Scientist: The target is a rhodanese domain-containing protein from Naegleria, or possibly one domain of it: MFKFIEKSTLAQLITEQTDEARSYLLIDCREPHEFSSTELPHLPTALNIPLKCITSNFSELTSTQFLSQYGLEKPCHHDPIIIYCRSGARAQKAAQEMIDLGYENVYVYKGSANEWWGKV

The starting design is a 65-residue minibinder: LSEEDELSDEEKEYMIRMFMEDYEEDMKYAEEHPEKRREAEETLEWIRRNYREFFERYMREKRRQ

The two are predicted to dock like this:
Amino acid sequence: MFKFIEKSTLAQLITEQTDEARSYLLIDCREPHEFSSTELPHLPTALNIPLKCITSNFSELTSTQFLSQYGLEKPCHHDPIIIYCRSGARAQKAAQEMIDLGYENVYVYKGSANEWWGKV
Amino acid sequence: LSEEDELSDEEKEYMIRMFMEDYEEDMKYAEEHPEKRREAEETLEWIRRNYREFFERYMREKRRQ
């Protein structure tokens, strides 16, 4: 079952993240045009993996293909994965898909981009 | 990680309202992007199933114009 995390927890993880060590994977499951938006920018450290691509990318890409495509190692099933979108709805569906694939530590940033940028 | 198992009632209401606003815009856009339409419809059904009371409340309020 996926869980929710708060803005303050995510902000601390982002602040503590270094180029040499990644302790989590942050997924923006919005569409590419939303990820590149200047109106509602993506969060720092996020990869864009649209909701429609979640199951295929985590079930079909090899670790080498995932690394080639995203520049980060494909997570193991116990690695922390945090998902957000605009308001949290798409992220919950994406998180359930990750759970269904066997990932054990899946979280939704419940406020998502809206909260992060002060739109709530 | 600090974590919670579910959203508050206020958080559920807000999330559904924002999702439905996005959904309505996506449907206007979907004439050129049919895979976007299917995904939006699947996400709507997921929300309806998992948040039925709050979704039905939103729909009643929307219809009142």

Where does it sit?

Colleague: Its N-terminal loop runs beside the target strand carrying Phe4. Its first helix crosses target Lys110, Val120, Arg86 and Ser87, and its second covers the target helix bearing Ala89, Arg90, Gln92 and Lys93. All structures and effects on binding here are computed, not measured.

Scientist: What happens with arginine in place of Tyr51, in the binder's second helix?

Colleague: That is predicted to be strongly deleterious. Tyrosine lies against target Gln92 and hydrogen bonds to it, whereas the arginine candidate cannot be placed reliably. A flexible, charged chain probably cannot stand in for the flat ring.

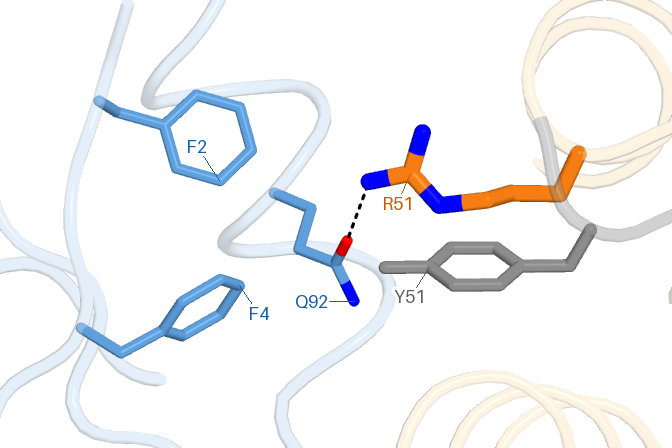
Arginine in place of Tyr51 near target Phe2, Phe4 and Gln92, with the old side chain gray, the new orange and target residues blue. Dashes in these pictures mark polar contacts in a single prediction; the description keeps to bonds found in a majority of the models.

Scientist: And aspartate in place of Glu39, in the same helix?

Colleague: The prediction is neutral. Glutamate touches target Leu51 and Lys52. The shorter aspartate gives up Leu51 and forms a salt bridge with Lys52, while staying near the like charge of target Glu31. Gain and loss may cancel, and the starting design remains the running best.

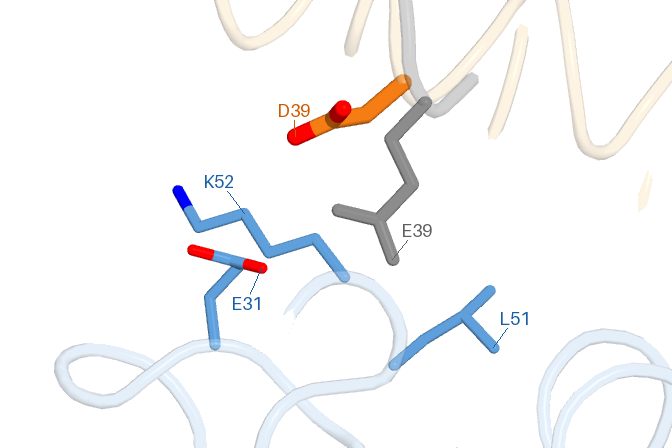
Aspartate in place of Glu39, with target Glu31, Leu51 and Lys52.

Scientist: What about glutamine in place of Met18, in the first helix, with serine in place of Glu39?

Colleague: Together they are predicted to be deleterious. Met18 rests on target Ser87, and Glu39 on target Leu51 and Lys52, but this candidate has no dependable binding arrangement. Either the added polarity or the shortened side chain could be responsible.

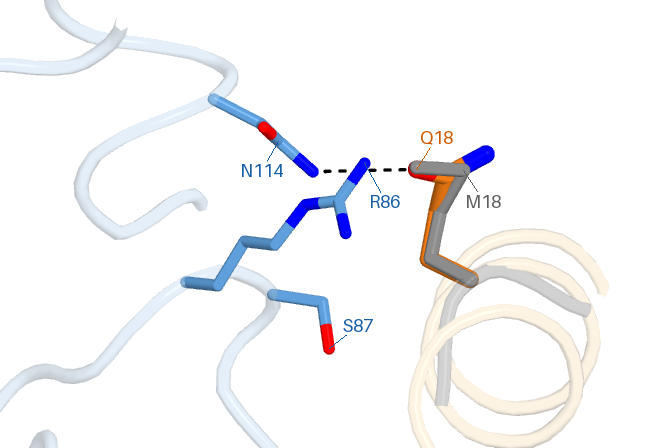
Glutamine in place of Met18, with target Arg86, Ser87 and Asn114.

Scientist: How does tyrosine in place of Glu3 fare, in the binder's loop?

Colleague: It is predicted to be strongly beneficial and becomes the running best. Glutamate only grazes target Lys3, while tyrosine nestles against both Lys3 and target Tyr107. Burying a ring against a lysine's hydrocarbon stem and another aromatic plausibly outweighs the packing that binder Glu39 loses with target Lys52.

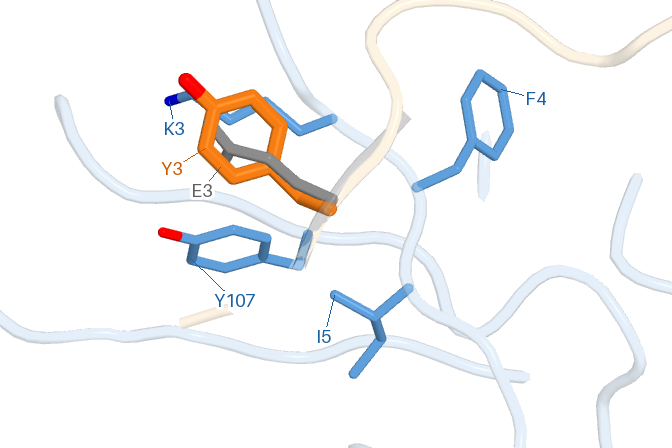
Tyrosine in place of Glu3, with target Lys3, Phe4, Ile5 and Tyr107.

Scientist: Suppose the second helix takes tryptophan in place of Glu42 and valine in place of Ile47.

Colleague: That candidate is predicted to be deleterious. Tryptophan, like glutamate, hardly reaches target Lys93, and the smaller valine loses most of isoleucine's contact with target Ala89. New contacts elsewhere, with target Ser87 and His33, apparently do not compensate, though neither change can be blamed alone.

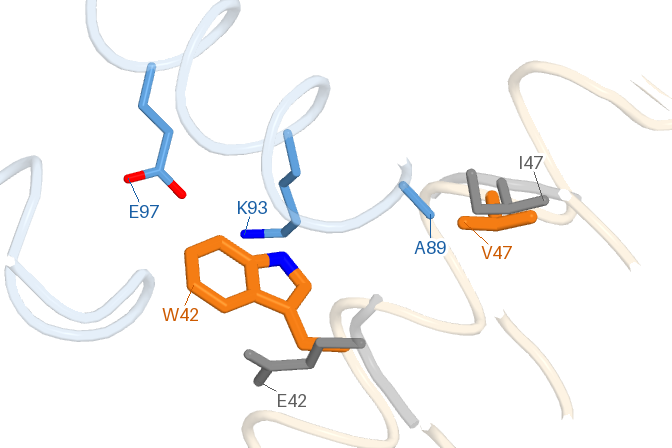
Tryptophan in place of Glu42 and valine in place of Ile47, with target Ala89, Lys93 and Glu97.

Scientist: And phenylalanine in place of Met18?

Colleague: This is predicted to be beneficial, and joins Tyr3 in the running best. Methionine by now only brushes target Ser87 and Asn114, whereas the ring finds a hydrophobic partner in target Val120. Binder Phe19 also settles onto target Ser87 and Gly88, binder Met15 moves from target Ala89 to Lys110, and binder Tyr14 leaves Val120. The helix may simply seat better.

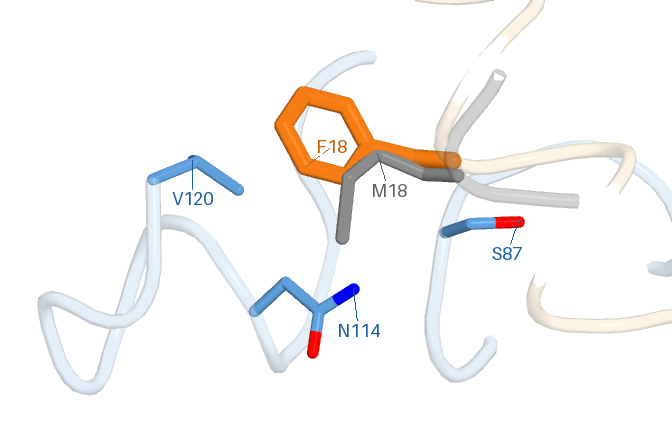
Phenylalanine in place of Met18, with target Ser87, Asn114 and Val120.

Scientist: What does tyrosine in place of Trp46 do, in the second helix?

Colleague: Its predicted effect is strongly deleterious. Tryptophan spans target Phe2, Gln92 and Lys93, and with tyrosine the binder's position becomes uncertain. This patch seems to need the breadth of the indole.

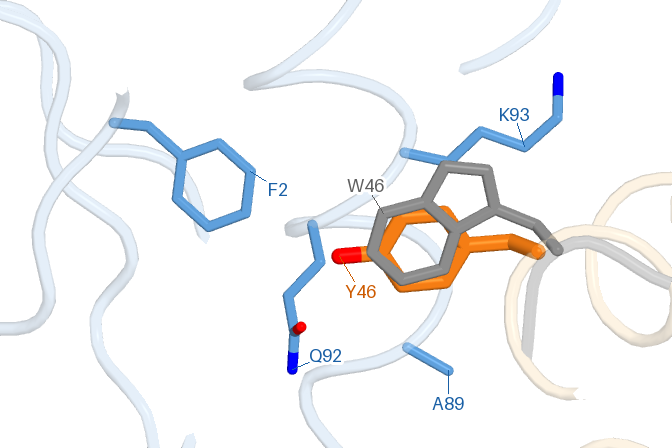
Tyrosine in place of Trp46, overlaid on the earlier pose, with target Phe2, Ala89, Gln92 and Lys93.

Scientist: Back in the loop, what about aspartate in place of Glu4?

Colleague: It is predicted to be neutral and is not kept. Both acids form a salt bridge with target Lys110, sit near the like charge of target Glu6, and hydrogen bond backbone to backbone with target Phe4. Shortening leaves that chemistry intact.

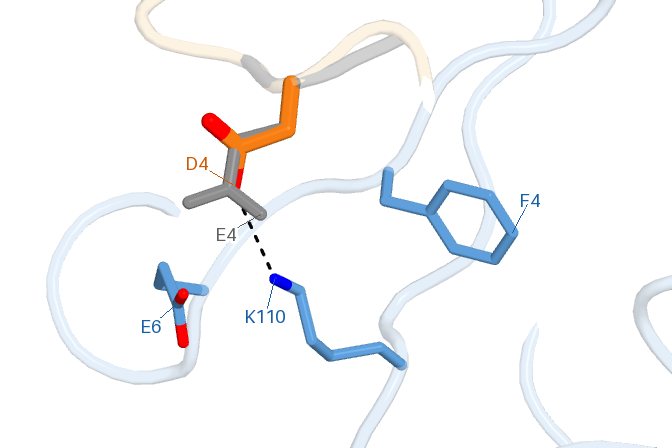
Aspartate in place of Glu4, with target Phe4, Glu6 and Lys110.

Scientist: And glutamine in place of Glu25, in the first helix?

Colleague: Again the prediction is neutral, so Glu25 stays. Both side chains lean on target Arg86, and the amide adds a hydrogen bond. Negative charge appears dispensable here.

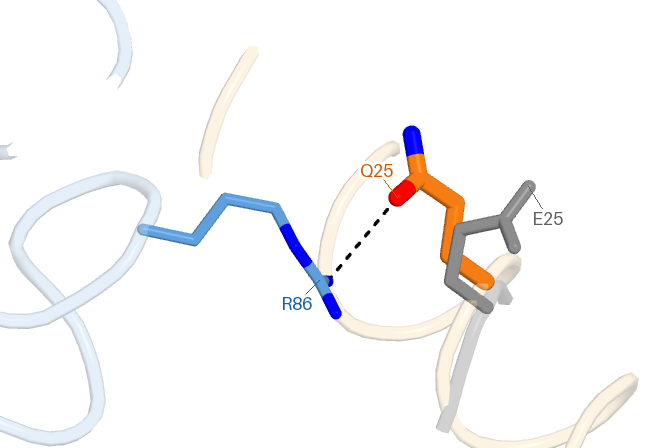
Glutamine in place of Glu25, beside target Arg86.

Scientist: What about leucine in place of Tyr3 together with proline in place of Asp22?

Colleague: The pair is predicted to be strongly deleterious. Tyr3 covers target Lys3 and Tyr107, while Asp22 forms salt bridges with target Arg86 and Arg90 and a hydrogen bond with Ser87. No convincing complex emerges without them. Proline removes the charge and may distort the first helix, but its share cannot be separated from leucine's.

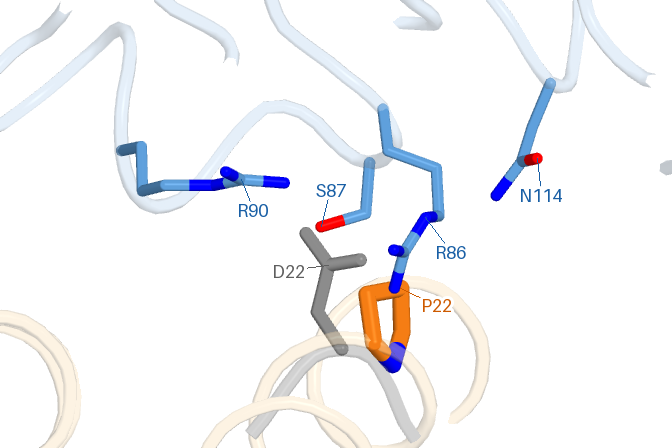
Proline in place of Asp22, overlaid on the earlier pose, with target Arg86, Ser87 and Arg90.

Scientist: And glutamate in place of Asp22, alone?

Colleague: That too is predicted to be strongly deleterious. Glutamate still pairs with target Arg90 and hydrogen bonds to Ser87, but loses the salt bridge to Arg86. Binder Phe19 also comes off Ser87, and binder Glu39 loses a hydrogen bond to target Lys52's backbone. The extra methylene likely misplaces the charge in a tight site.

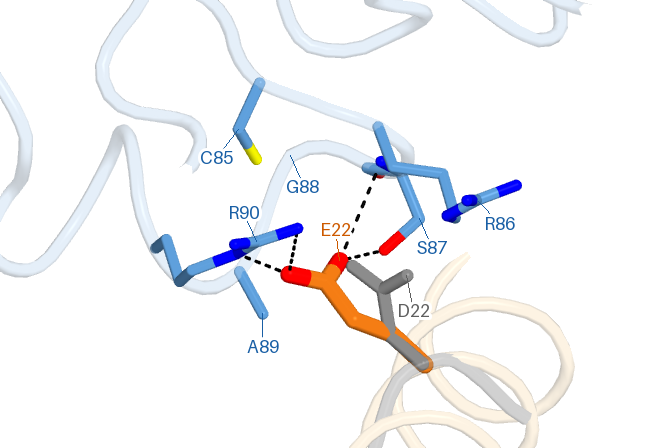
Glutamate in place of Asp22, with target residues Cys85 through Arg90.

Scientist: How about leucine in place of Lys36, in the second helix?

Colleague: A strongly deleterious effect is predicted. Lysine forms a salt bridge with target Glu31, while leucine finds no lasting partner. The binder shifts, and its Met15 and Phe19 lose contacts, suggesting that the charge pair helps position the whole binder.

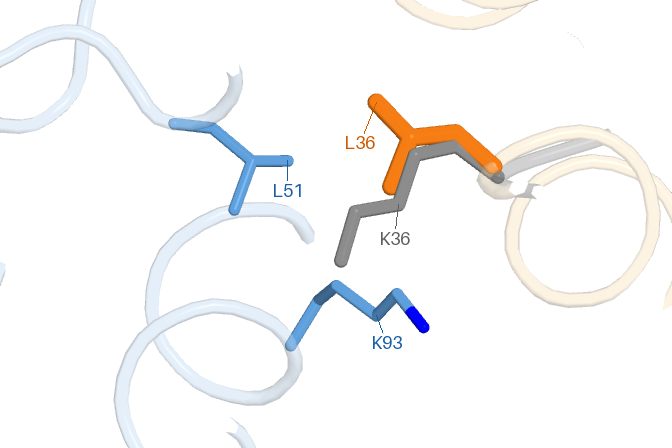
Leucine in place of Lys36, with the old binder overlaid on the new pose, near target Leu51 and Lys93.

Scientist: What of lysine in place of Glu4, plus aspartate in place of Glu11 in the first helix?

Colleague: This candidate is predicted to be strongly deleterious. Lys4 keeps the backbone bond but trades a salt bridge with target Lys110 for one with target Glu6, and Asp11 still pairs with Lys110. Those reasonable contacts hardly explain the outcome. Packing lost by binder Leu1, Met15 and Phe19 may matter more, whichever change causes it.

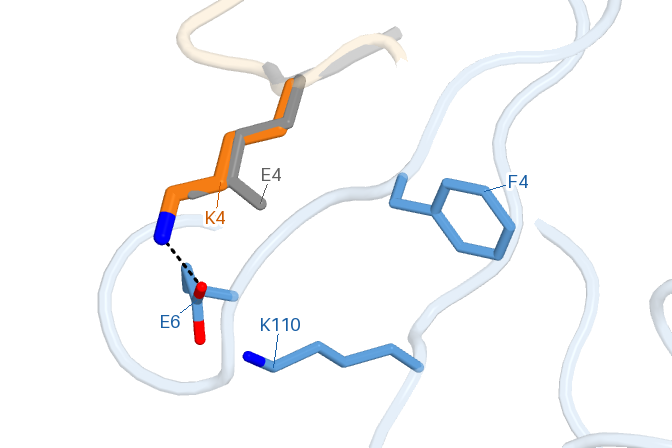
Lysine in place of Glu4, with target Phe4, Glu6 and Lys110.

Scientist: And aspartate in place of Thr43, in the second helix?

Colleague: It is predicted to be deleterious. Threonine fits against target Ala89 and Arg90, and aspartate exchanges that fit for a salt bridge with target Lys93. Binder Leu1 and Phe19 lose contacts too. The new pairing may not repay the cost of drawing a charge out of water.

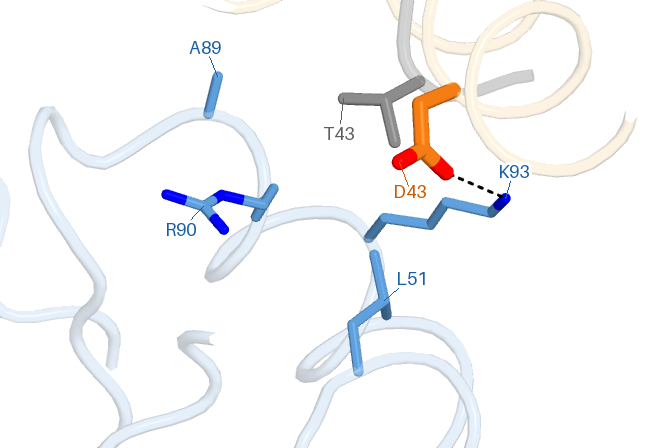
Aspartate in place of Thr43, with target Leu51, Ala89, Arg90 and Lys93.

Scientist: Suppose the binder's loop has serine in place of Leu1 and histidine in place of Glu6.

Colleague: The combination is predicted to be strongly deleterious. Leucine tucks against target Thr9, Leu13 and Tyr107, while binder Glu6 merely skims target Phe4. Neither replacement holds a contact, and binder Tyr3 slips off target Lys3. Losing a hydrophobic anchor is a plausible cause, though the changes are not separated.

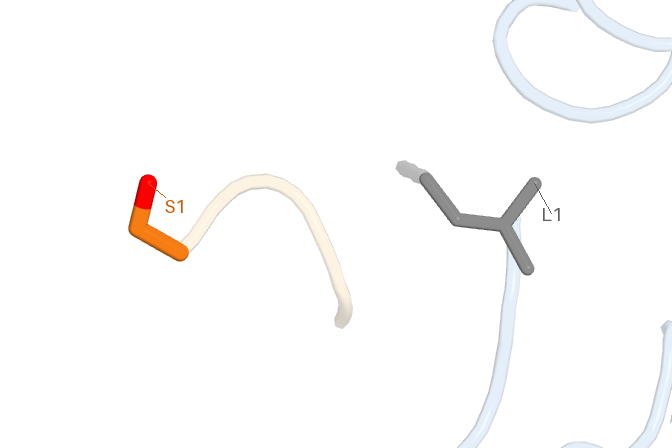
Serine in place of Leu1, with the old binder overlaid on the new pose and no target residue near enough to draw.

Scientist: What about glutamine in place of Glu4 with aspartate in place of Glu39?

Colleague: They are predicted to be beneficial, and both enter the running best. Gln4 keeps the backbone bond, packs against target Phe4 and replaces the Lys110 salt bridge with a hydrogen bond, removing a like charge beside target Glu6. Asp39 swaps contacts with target Leu51 and the Lys52 backbone for a Lys52 salt bridge. Binder Thr43 and Trp46 lose some packing. Asp39 alone is neutral in the starting design, which hints at glutamine's role without isolating it.

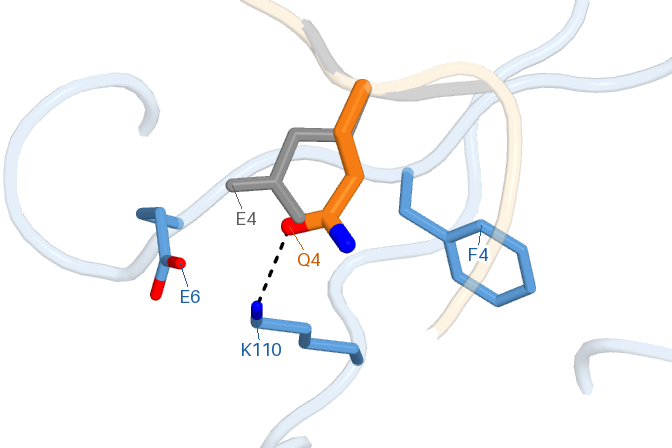
Glutamine in place of Glu4, with target Phe4, Glu6 and Lys110.

Scientist: And serine in place of Asp22?

Colleague: The prediction is strongly deleterious. Aspartate engages target Arg86, Ser87 and Arg90, whereas the serine candidate has no well-defined placement. A hydroxyl can hydrogen bond, but presumably cannot replace a charge between arginines.

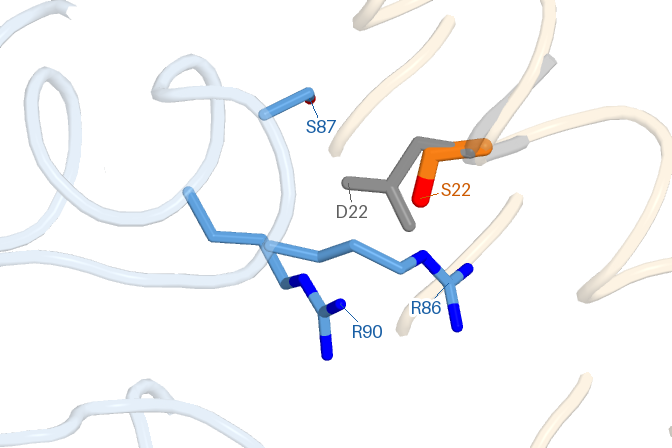
Serine in place of Asp22, overlaid on the earlier pose, with target Arg86, Ser87 and Arg90.

Scientist: How does aspartate in place of Tyr3 fare?

Colleague: It is predicted to be deleterious. Aspartate still touches target Lys3 and Tyr107 and even adds a salt bridge to Lys3, but binder Leu1 leaves target Thr9. Since tyrosine outperforms both acids here, ring surface probably matters more than charge.

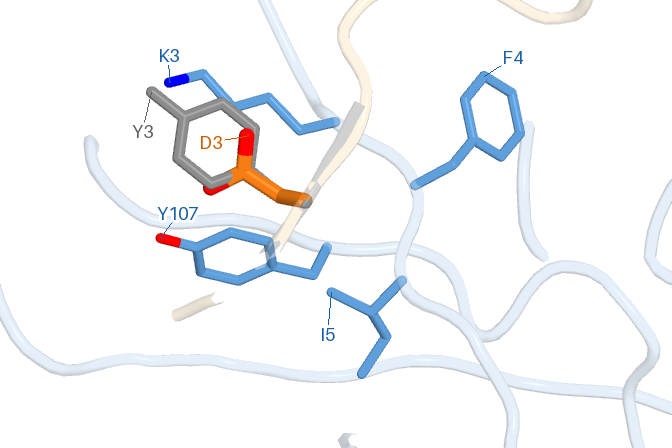
Aspartate in place of Tyr3, with target Lys3, Phe4, Ile5 and Tyr107.

Scientist: And tryptophan in place of Glu25?

Colleague: That is predicted to be neutral, leaving the running best unchanged. Tryptophan lies on target Arg86 as glutamate does, and binder Trp46 gains contact with target Ala89 to no evident advantage. The position seems tolerant of bulk.

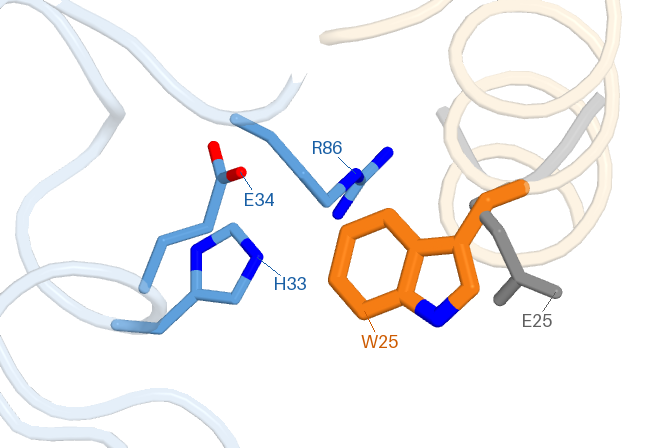
Tryptophan in place of Glu25, with target His33, Glu34 and Arg86.

Scientist: Which design is best overall?

Colleague: The one carrying Tyr3, Gln4, Phe18 and Asp39, which together are predicted to be strongly beneficial relative to the start: LSYQDELSDEEKEYMIRFFMEDYEEDMKYAEEHPEKRRDAEETLEWIRRNYREFFERYMREKRRQ

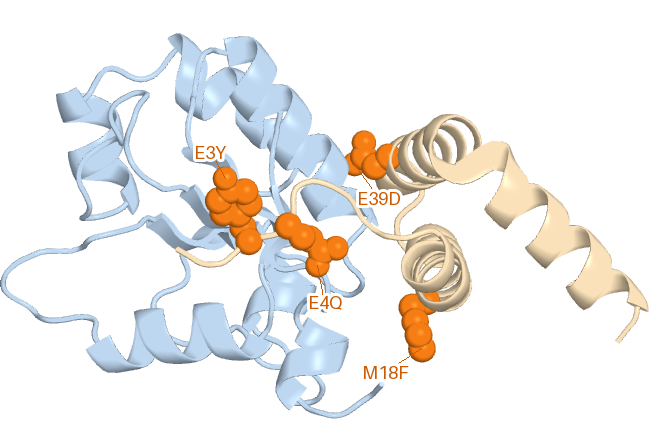
The final complex, with the target pale blue, the binder pale orange and side chains that differ from the start as orange spheres.

Scientist: So what does this target want from a binder?

Colleague: In the binder's loop, the predictions favor an aromatic at position 3 against target Lys3 and Tyr107. Paired changes also suggest a hydrophobic residue at 1 and an uncharged amide at 4, near target Glu6 and Lys110.

In the first helix, they favor phenylalanine at 18 against target Val120, and specifically aspartate at 22 between target Arg86 and Arg90, while 25 is permissive. In the second, they favor lysine at 36 opposite target Glu31, with tryptophan at 46 and tyrosine at 51 around target Gln92. Either acid serves at 39.

They argue against lengthening or neutralizing Asp22, shrinking Trp46, removing Lys36's charge, and exchanging close packing for a salt bridge at binder positions 3 or 43.